# Mutating a minibinder against the Obg domain

The target is the Obg domain of the GTPase Obg from Geotalea daltonii.

Target sequence: MSFIDEVKIHVKSGDGGPGCVSFRHEKFIEFGGPDGGDGGKGGNVIVEASRNLSTLLDLRQHPHQKAGSGKNGMGKDRHGAYGKDLRLLLPVGTVIKDAETDEVLADLTEPGQPLVLLKGGRGGQGNARFATATHKAPRFAQPGEPGEERWLRLELKLM

Starting minibinder: DEQIEEEVRNTLAFWEKALKRVLAGSPRYKLIEEMIEILRNPDDGDEALREVLRKHAELQALQAQ

The predicted pose of the binder on its target:
Amino acid sequence: MSFIDEVKIHVKSGDGGPGCVSFRHEKFIEFGGPDGGDGGKGGNVIVEASRNLSTLLDLRQHPHQKAGSGKNGMGKDRHGAYGKDLRLLLPVGTVIKDAETDEVLADLTEPGQPLVLLKGGRGGQGNARFATATHKAPRFAQPGEPGEERWLRLELKLM
Amino acid sequence: DEQIEEEVRNTLAFWEKALKRVLAGSPRYKLIEEMIEILRNPDDGDEALREVLRKHAELQALQAQ
């Protein structure tokens, strides 16, 4: 089968933001209650086939594609903002492969529902979520999960 | 004490899982490997957690690039 167009791109989903370690400002209390909020979720990398595209030229000119990362959690129980998803519109007929292993990750034969290719990282929980009857003022929070990262080979087939 | 050792174990498990999401051989992968190594059998769990926190800040800086 002949290919009309081919490109190698680097894609990354967003990192989750870390949770916050924070305490309410309370005088004369050994530990004010914990109020650290969660970090935000990182953005996904989403692919969608379109009949309105016939070339991979834009991706050839912009081979590094990155979703937004989630923001850090904040005090006063405020969660970090979610990272913005990256949406990649690709021509119908595009095969997506892992560039290192040559594994076919998706074959976009028809327009359809968006496909989450890479999931964004989970936001870390803030210290407010770890309080218990025996640990009323935890001094730790979860880190944010890193986003996924791949080199892809995109091959537009003659259909 | 016991809480610090538990946090070391939890943090190690977290970064071991996270390593699978990152491109092998990348600068991020190397930083995560370094954090994992610090957390394996540390002499001082509290110091290990602080050092990993510093390396995590380096990892976040790489994302901004």
């Amino acid at each position: 089968m002949s290919f009309i167009d081919e490109v190698k791109i680097h894609v990354k989903s967003g990192d989750g933001g870390p949770g916050c370690v924070s305490f309410r400002h309370e005088k004369f209390i050994e530990f004010g209650g914990p109020d650290g909020g969660d970090g935000g979720k990182g953005g996904n990398v989403i692919v969608e086939a379109s009949r309105n595209l016939s070339t991979l030229l834009d991706l050839r000119q912009h081979p590094h594609q990155k979703a937004g990362s989630g923001k850090n959690g904040m005090g006063k129980d405020r969660h970090g903002a979610y990272g913005k998803d990256l949406r990649l519109l690709l021509p119908v007929g595009t095969v997506i492969k892992d560039a290192e292993t040559d594994e076919v990750l998706a074959d976009l034969t028809e327009p359809g529902q968006p496909l989450v290719l890479l999931k964004g990282g989970r936001g870390g929980q803030g210290n407010a979520r770890f309080a218990t009857a025996t640990h009323k003022a935890p001094r730790f929070a979860q880190p944010g999960e890193p986003g996924e990262e791949r080199w892809l080979r995109l091959e537009l087939k003659l259909m | 004490d016991e809480q610090i050792e538990e946090e070391v174990r939890n943090t190690l498990a977290f970064w071991e899982k996270a390593l699978k999401r990152v491109l092998a051989g990348s600068p991020r992968y190397k930083l995560i490997e370094e954090m994992i190594e610090i957390l394996r059998n540390p002499d001082d769990g509290d110091e290990a957690l602080r050092e990993v926190l510093r390396k995590h800040a380096e990892l976040q800086a790489l994302q901004a690039q």

All structures, and all verdicts on whether a mutation strengthens, weakens or preserves binding, are computed rather than measured.

## p.Phe14Tyr and p.Leu23Pro

Binder Phe14, in helix 1, lies against target Pro143, Gly144 and Glu145, while Leu23, in the following loop, rests on target Glu149 and Trp151. The variant carrying p.Phe14Tyr and p.Leu23Pro is predicted to underperform the starting design, which remains the baseline. No reliable bound structure emerges, so contacts cannot show whether the added hydroxyl or proline's constrained backbone is responsible.

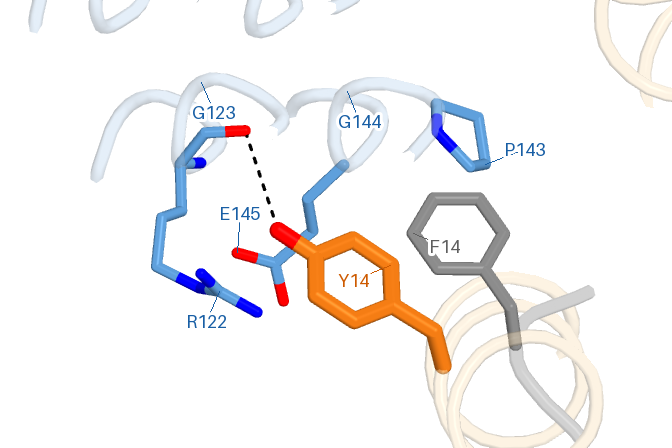
Binder p.Phe14Tyr near target Pro143, Gly144 and Glu145, with the old side chain gray, the new one orange and target residues blue. Dashes in these pictures mark polar contacts in a single prediction; the text goes by what most predictions agree on, which may be fewer bonds.

## p.Gln3Tyr and p.Gln60Met

Binder Gln3, in helix 1, touches target His135 and Phe140, and Gln60, in helix 3, grazes target Pro18 and Asn72. With tyrosine at 3 and methionine at 60, the variant is modelled as an equally effective binder and is not kept. Tyr3 retains only target Phe140, while Met60 settles against target Gly17 and Pro18, so small gains and losses may cancel.

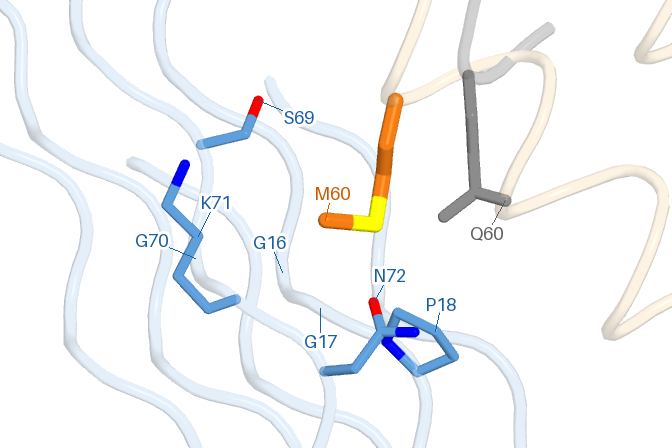
Binder p.Gln60Met beside target Gly17, Pro18 and Asn72.

## p.Asp46Glu

Binder Asp46, in helix 3, has no lasting contact with the target. With p.Asp46Glu, the binder is expected to bind about as tightly, and the baseline stands. The longer side chain hydrogen-bonds to target His135 and the Arg139 backbone and meets Phe140. Binder Leu23 loses target Trp151, which may offset these gains.

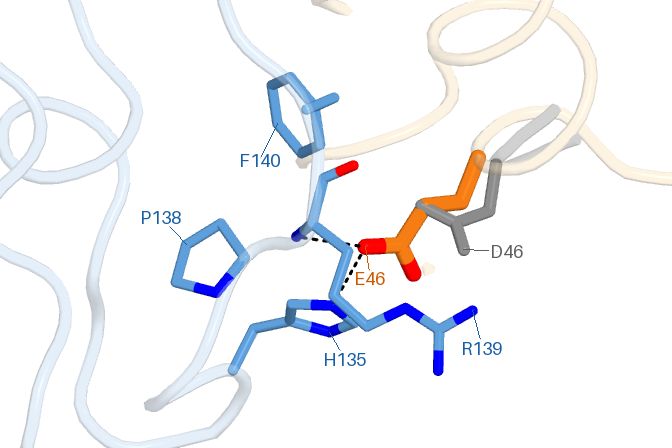
Binder p.Asp46Glu near target His135, Arg139 and Phe140, with the old binder laid onto the new pose.

## p.Phe14Tyr and p.Gln63Leu

Binder Phe14, on target Pro143 to Glu145, again becomes tyrosine. Leucine replaces Gln63 of helix 3, which hydrogen-bonds to target Lys12 and Ser69, touches Asp15 and forms a backbone hydrogen bond with Lys66. Here the pair lowers predicted binding. The complex cannot be modelled with confidence, and although both variants containing Tyr14 fare worse, neither isolates it.

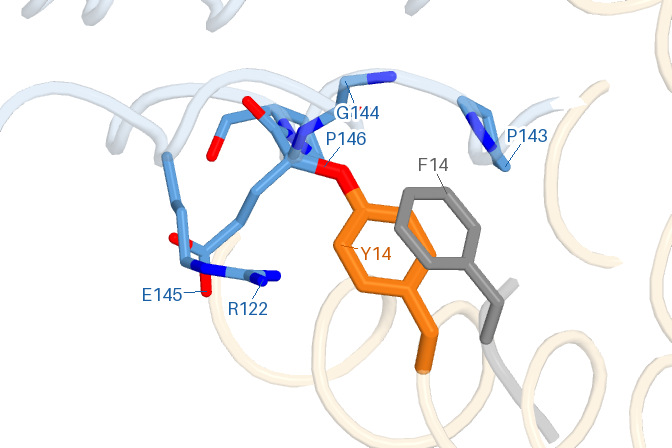
Binder p.Phe14Tyr beside target Arg122 and Pro143 to Pro146.

## p.Phe14Asp and p.Gln63Arg

The same binder positions now take charges: aspartate replaces Phe14 beside target Glu145, and arginine replaces Gln63 beside target Lys12. This variant is computed to bind less well than the baseline. Its placement on the target is uncertain, so repulsion between like charges, possible at both sites, remains a conjecture.

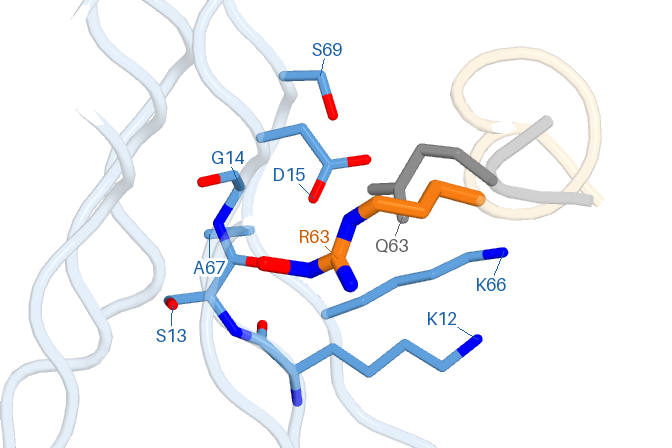
Binder p.Gln63Arg near target Lys12, Asp15, Lys66 and Ser69.

## p.Glu7Ala and p.Val52Ala

Binder Glu7, in helix 1, leans on target Phe140, whereas Val52, in helix 3, makes no consistent target contact. With alanine at both, the variant is a far stronger predicted binder and becomes the baseline.

Ala7 meets target Phe130, and Ala52 meets target Pro143. Binder Thr11 gains a hydrogen bond to target Gln142, binder Trp15 gains one to the backbone of target Gly144, and binder Phe14 trades target Pro143 and Gly144 for Arg122. Smaller side chains plausibly let the helices seat differently, though neither mutation can take the credit alone.

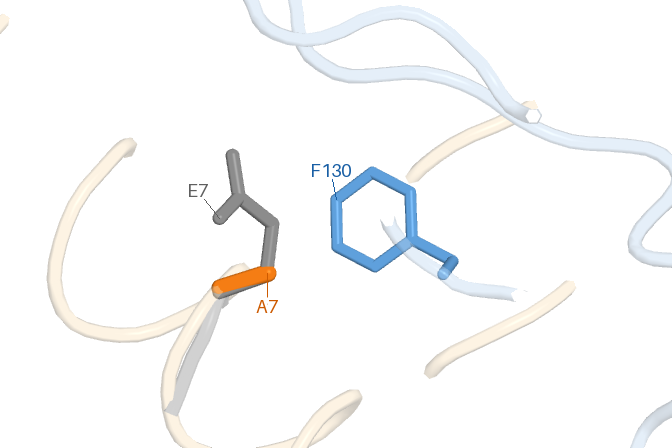
Binder p.Glu7Ala beside target Phe130, with the old binder laid onto the new pose.

## p.Asp46Glu and p.Leu49Met

In this baseline, Asp46 and Leu49 of binder helix 3 both touch target Phe140. With p.Asp46Glu and p.Leu49Met, the binder is predicted to bind more tightly, and both mutations are carried forward.

Both residues keep that contact. Glu46 adds hydrogen bonds to target His135 and the Arg139 backbone, and the flexible Met49 extends to target Gln142. Since p.Asp46Glu alone is neutral in the starting design, the benefit may come from methionine, from glutamate in the reseated binder, or from both.

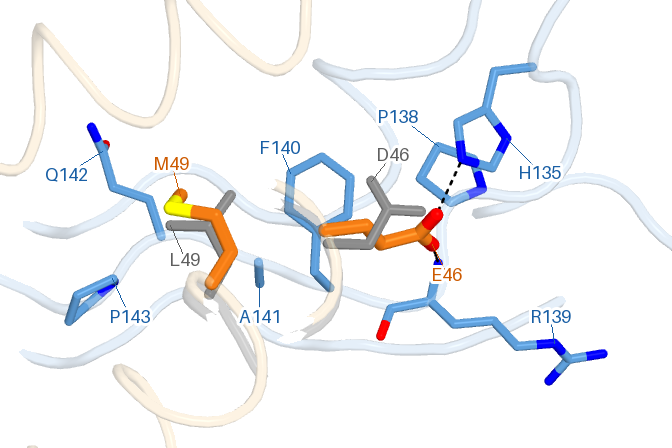
Binder p.Asp46Glu and p.Leu49Met with target His135, Arg139, Phe140 and Gln142.

## p.Trp15Lys

Binder Trp15, in helix 1, covers target Pro146 and hydrogen-bonds to the Gly144 backbone. Here p.Trp15Lys sharply lowers computed binding. Lysine preserves both contacts, but binder Ala52 loses target Pro143, and binder His56 loses its hydrogen bond to target Gly144. A thin, charged chain probably cannot replace the broad indole ring, either against proline or as a support for neighbouring residues.

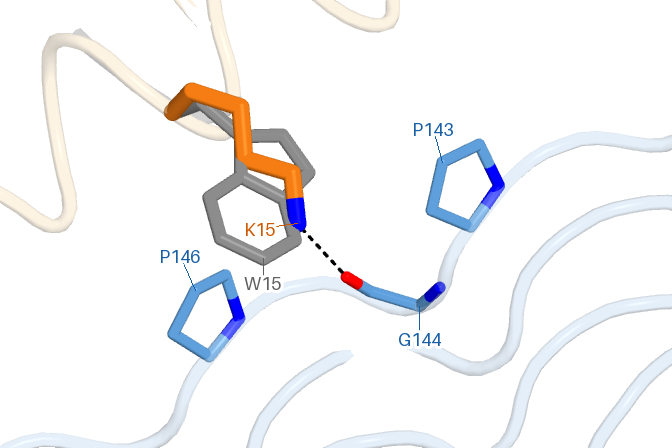
Binder p.Trp15Lys with target Pro143, Gly144 and Pro146.

## p.Lys17Arg and p.Ile32Lys

Binder Lys17, in helix 1, only brushes target Glu145, and Ile32, in helix 2, sits on target Pro146. The variant carrying p.Lys17Arg and p.Ile32Lys is predicted to fall short of the baseline.

Arg17 forms a salt bridge with target Glu145 and Lys32 with target Glu149, while binder Arg21 switches from target Glu148 to Asp98. Ion pairs must compete with water, and these may not repay the loss of nonpolar contact with the proline.

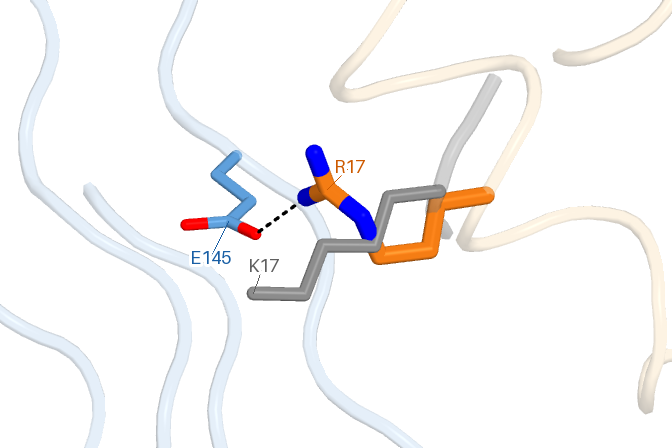
Binder p.Lys17Arg beside target Glu145.

## p.Leu23Ile and p.Gln60Phe

Binder Leu23 touches target Glu149 and Trp151 and has a backbone hydrogen bond with the former. Binder Gln60 now rests on target Pro18 and hydrogen-bonds to Asn72. With isoleucine at 23 and phenylalanine at 60, the variant is modelled as a much weaker binder.

Ile23 keeps only its packing against target Glu149. Phe60 spreads over target Asp15, Gly17 and Pro18, but its ring cannot replace the amide's hydrogen bond. Losses at either site could explain the drop.

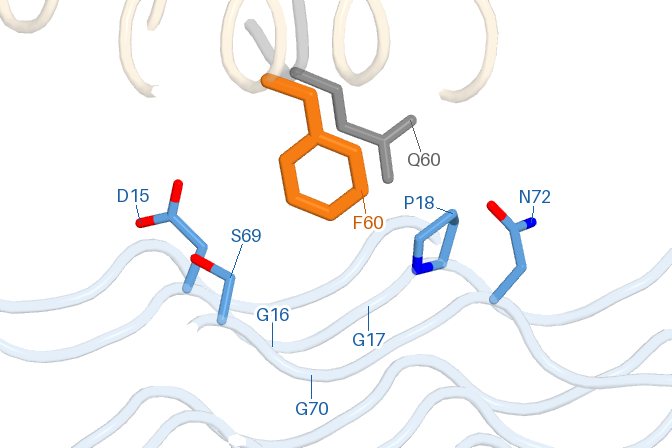
Binder p.Gln60Phe near target Asp15, Gly17, Pro18 and Asn72.

## p.Leu23Gly and p.Leu53Val

Two binder leucines shrink: Leu23, on target Glu149 and Trp151, and Leu53 of helix 3, on target Ala141 and Pro143. With p.Leu23Gly and p.Leu53Val, the binder is expected to hold the target less tightly. Gly23 has no persistent target contact, and Val53 touches target Gln142 and Pro143. A looser binder loop is a likely contributor, though it is not tested separately.

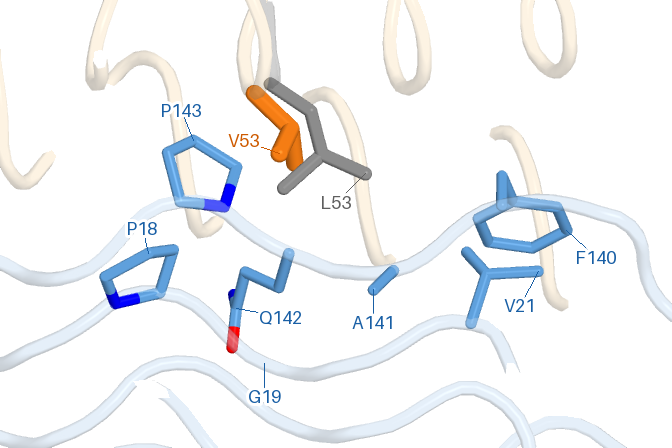
Binder p.Leu53Val with target Ala141, Gln142 and Pro143.

## p.Arg21Gln

Binder Arg21, at the end of helix 1, forms a salt bridge with target Glu148 and a main-chain hydrogen bond with Glu149. Here p.Arg21Gln keeps predicted binding roughly steady and is not adopted. Gln21 still touches target Glu148 but makes neither bond, suggesting that both are dispensable or that a new contact between binder Met49 and target Pro143 compensates.

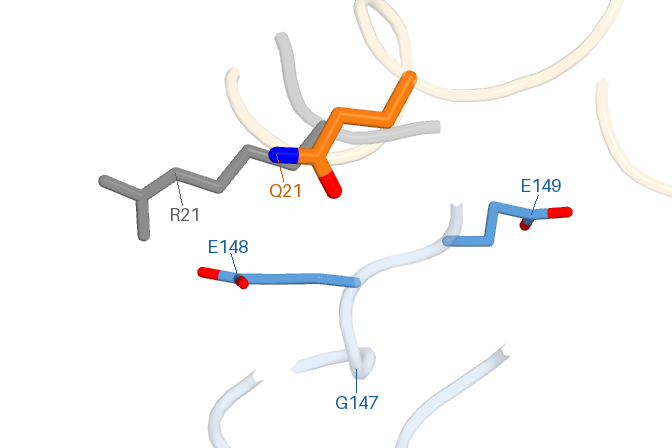
Binder p.Arg21Gln beside target Gly147, Glu148 and Glu149.

## p.Ala52Val and p.Gln63Asn

Binder Ala52, on target Pro143, reverts to valine, and Gln63, hydrogen-bonded to target Lys12, shortens to asparagine. This variant underperforms the baseline in computed binding.

Asn63 keeps that bond and adds others with target Ser69 and Lys66. Val52 still touches target Pro143, but binder Met35 no longer does, and binder Trp15 now reaches it. The branched valine may disturb the fit around this proline, although a cost from asparagine is also possible.

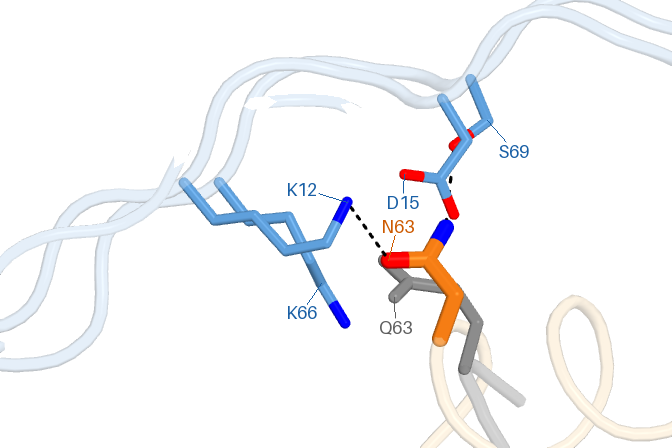
Binder p.Gln63Asn with target Lys12, Asp15, Lys66 and Ser69.

## p.Arg21Lys and p.Gln63Leu

Binder Arg21 pairs with target Glu148, and binder Gln63 hydrogen-bonds to target Lys12. With lysine at 21 and leucine at 63, the variant is a far weaker binder by prediction, and no dependable model of the complex results. Because position 21 tolerates glutamine, suspicion leans toward the loss of the polar group at 63, but no contacts are available to confirm it.

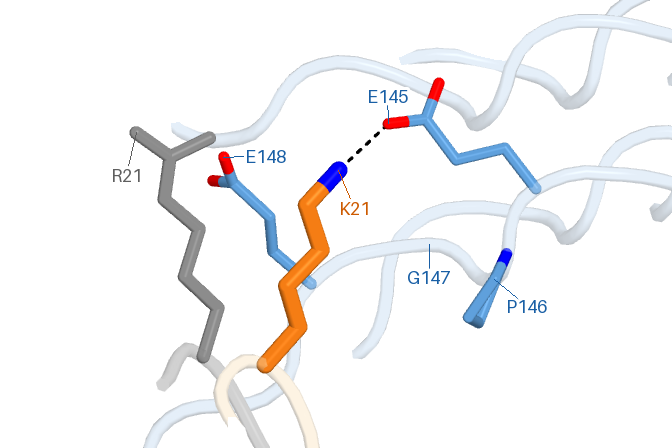
Binder p.Arg21Lys near target Glu145 to Glu148.

## p.Ala18Leu and p.Gln63Asn

Binder Ala18, in helix 1, sits against target Pro146, while binder Gln63 engages target Lys12. With p.Ala18Leu and p.Gln63Asn, the binder is predicted to bind much less tightly. Leu18 remains on the proline, and Asn63 exchanges its bond to target Lys12 for bonds with Asp15 and Lys66. These contacts do not readily explain so large a decline.

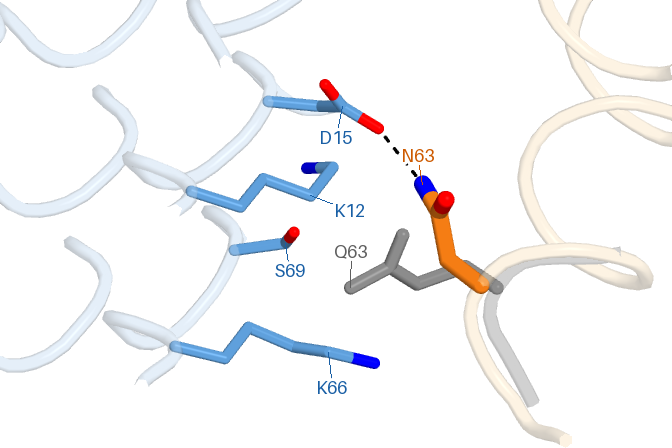
Binder p.Gln63Asn near target Lys12, Asp15 and Lys66.

## p.Phe14Arg

In the baseline, binder Phe14 lies against target Arg122 and Glu145. Here p.Phe14Arg raises modelled binding, and the variant becomes the baseline.

Arg14 keeps both contacts and hydrogen-bonds to target Gln142, as binder Asn10 now does too. Arginine offers a long stem for packing and a polar tip that phenylalanine lacks. The added bonds seem to outweigh the nearby positive charge of target Arg122.

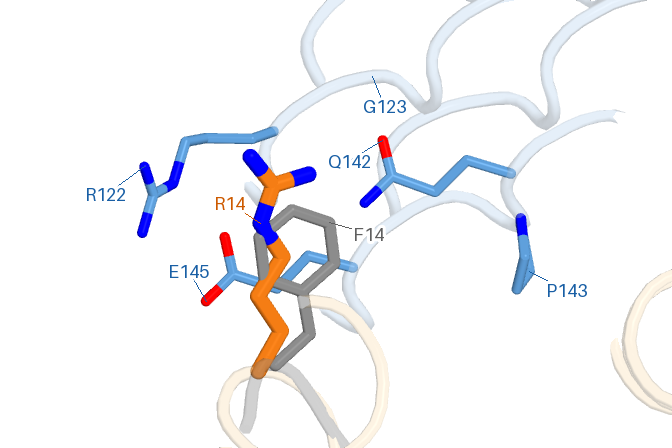
Binder p.Phe14Arg with target Arg122, Gln142 and Glu145.

## p.Ile32Arg

Binder Ile32 makes nonpolar contact with target Pro146. The variant carrying p.Ile32Arg is expected to underperform the baseline. Arg32 leaves the proline for a salt bridge with target Glu149, close to the positive target Lys12, and binder Arg28 loses its salt bridge with target Asp15. As with lysine at this position, a new ion pair appears to be a poor exchange for hydrophobic packing.

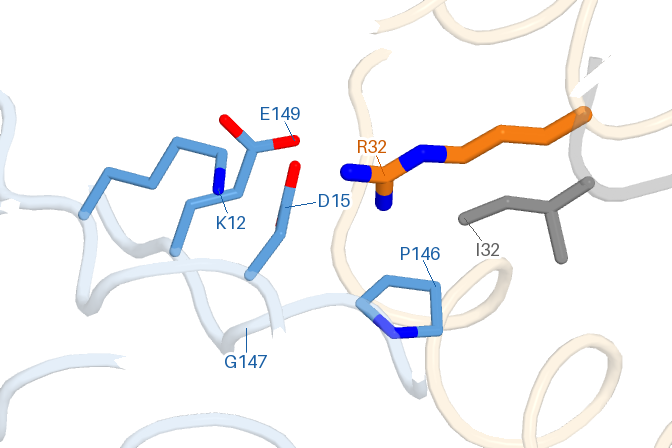
Binder p.Ile32Arg near target Lys12, Asp15, Pro146 and Glu149.

## p.Ala18Leu

Binder Ala18, whose methyl group faces target Pro146, now changes alone. As a variant of the baseline, p.Ala18Leu is a far weaker predicted binder.

Leu18 touches target Glu145 as well as Pro146, but hydrogen bonds from binder Asn10 to target Gln142 and from binder Trp15 to target Gly144 disappear. The extra bulk probably displaces helix 1, and it may also account for the earlier decline alongside p.Gln63Asn.

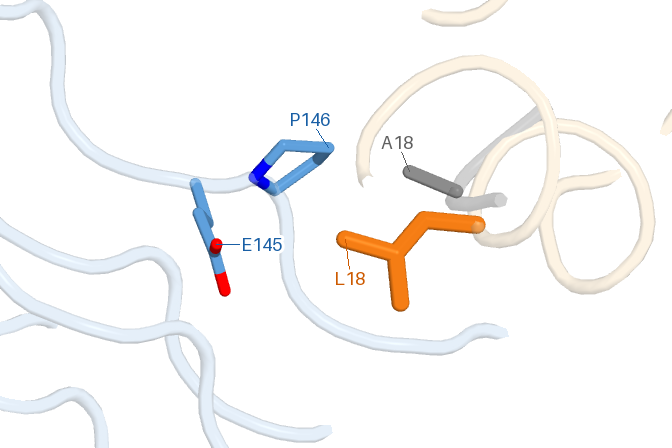
Binder p.Ala18Leu beside target Glu145 and Pro146.

## The resulting design and the target's preferences

The best design carries p.Glu7Ala, p.Phe14Arg, p.Asp46Glu, p.Leu49Met and p.Val52Ala. It is predicted to bind far better than the starting design, through a confidently modelled interface.

Final sequence: DEQIEEAVRNTLARWEKALKRVLAGSPRYKLIEEMIEILRNPDDGEEAMREALRKHAELQALQAQ

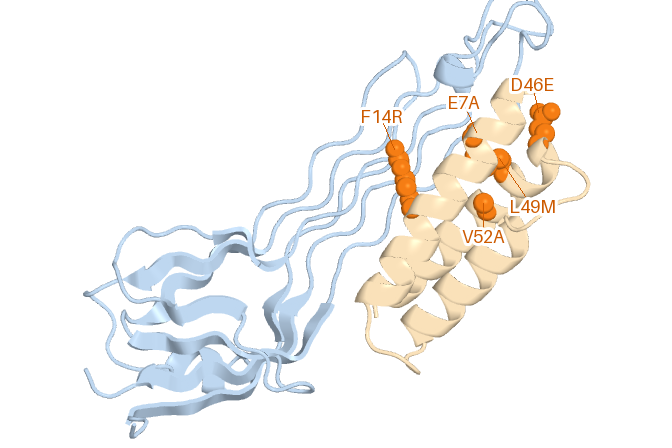
The final complex, with the target pale blue, the binder pale orange and the side chains that differ from the start as orange spheres.

The predictions favor a close fit along the target loop from Arg139 to Pro146. Target Pro146 is best served by a broad aromatic ring at binder position 15, a small side chain at 18 and a nonpolar one at 32, each supported by a single mutation. Binder Thr11, Met35, Ala52, Leu53 and His56 surround target Pro143. Alanines at binder positions 7 and 52 are favored as a pair, as are Glu46 and Met49 beside target Phe140.

Around this core, the models favor hydrogen-bonding side chains, most clearly binder Arg14 reaching target Gln142. On the weaker evidence of paired mutations, they also favor keeping binder Leu23 against target Trp151 and glutamine at 63 near target Lys12. Binder positions 3, 21 and 60 tolerate some change. The predictions disfavor bulk at 18, lysine at 15 and positive charge at 32, even when the substitution preserves a contact or adds a salt bridge.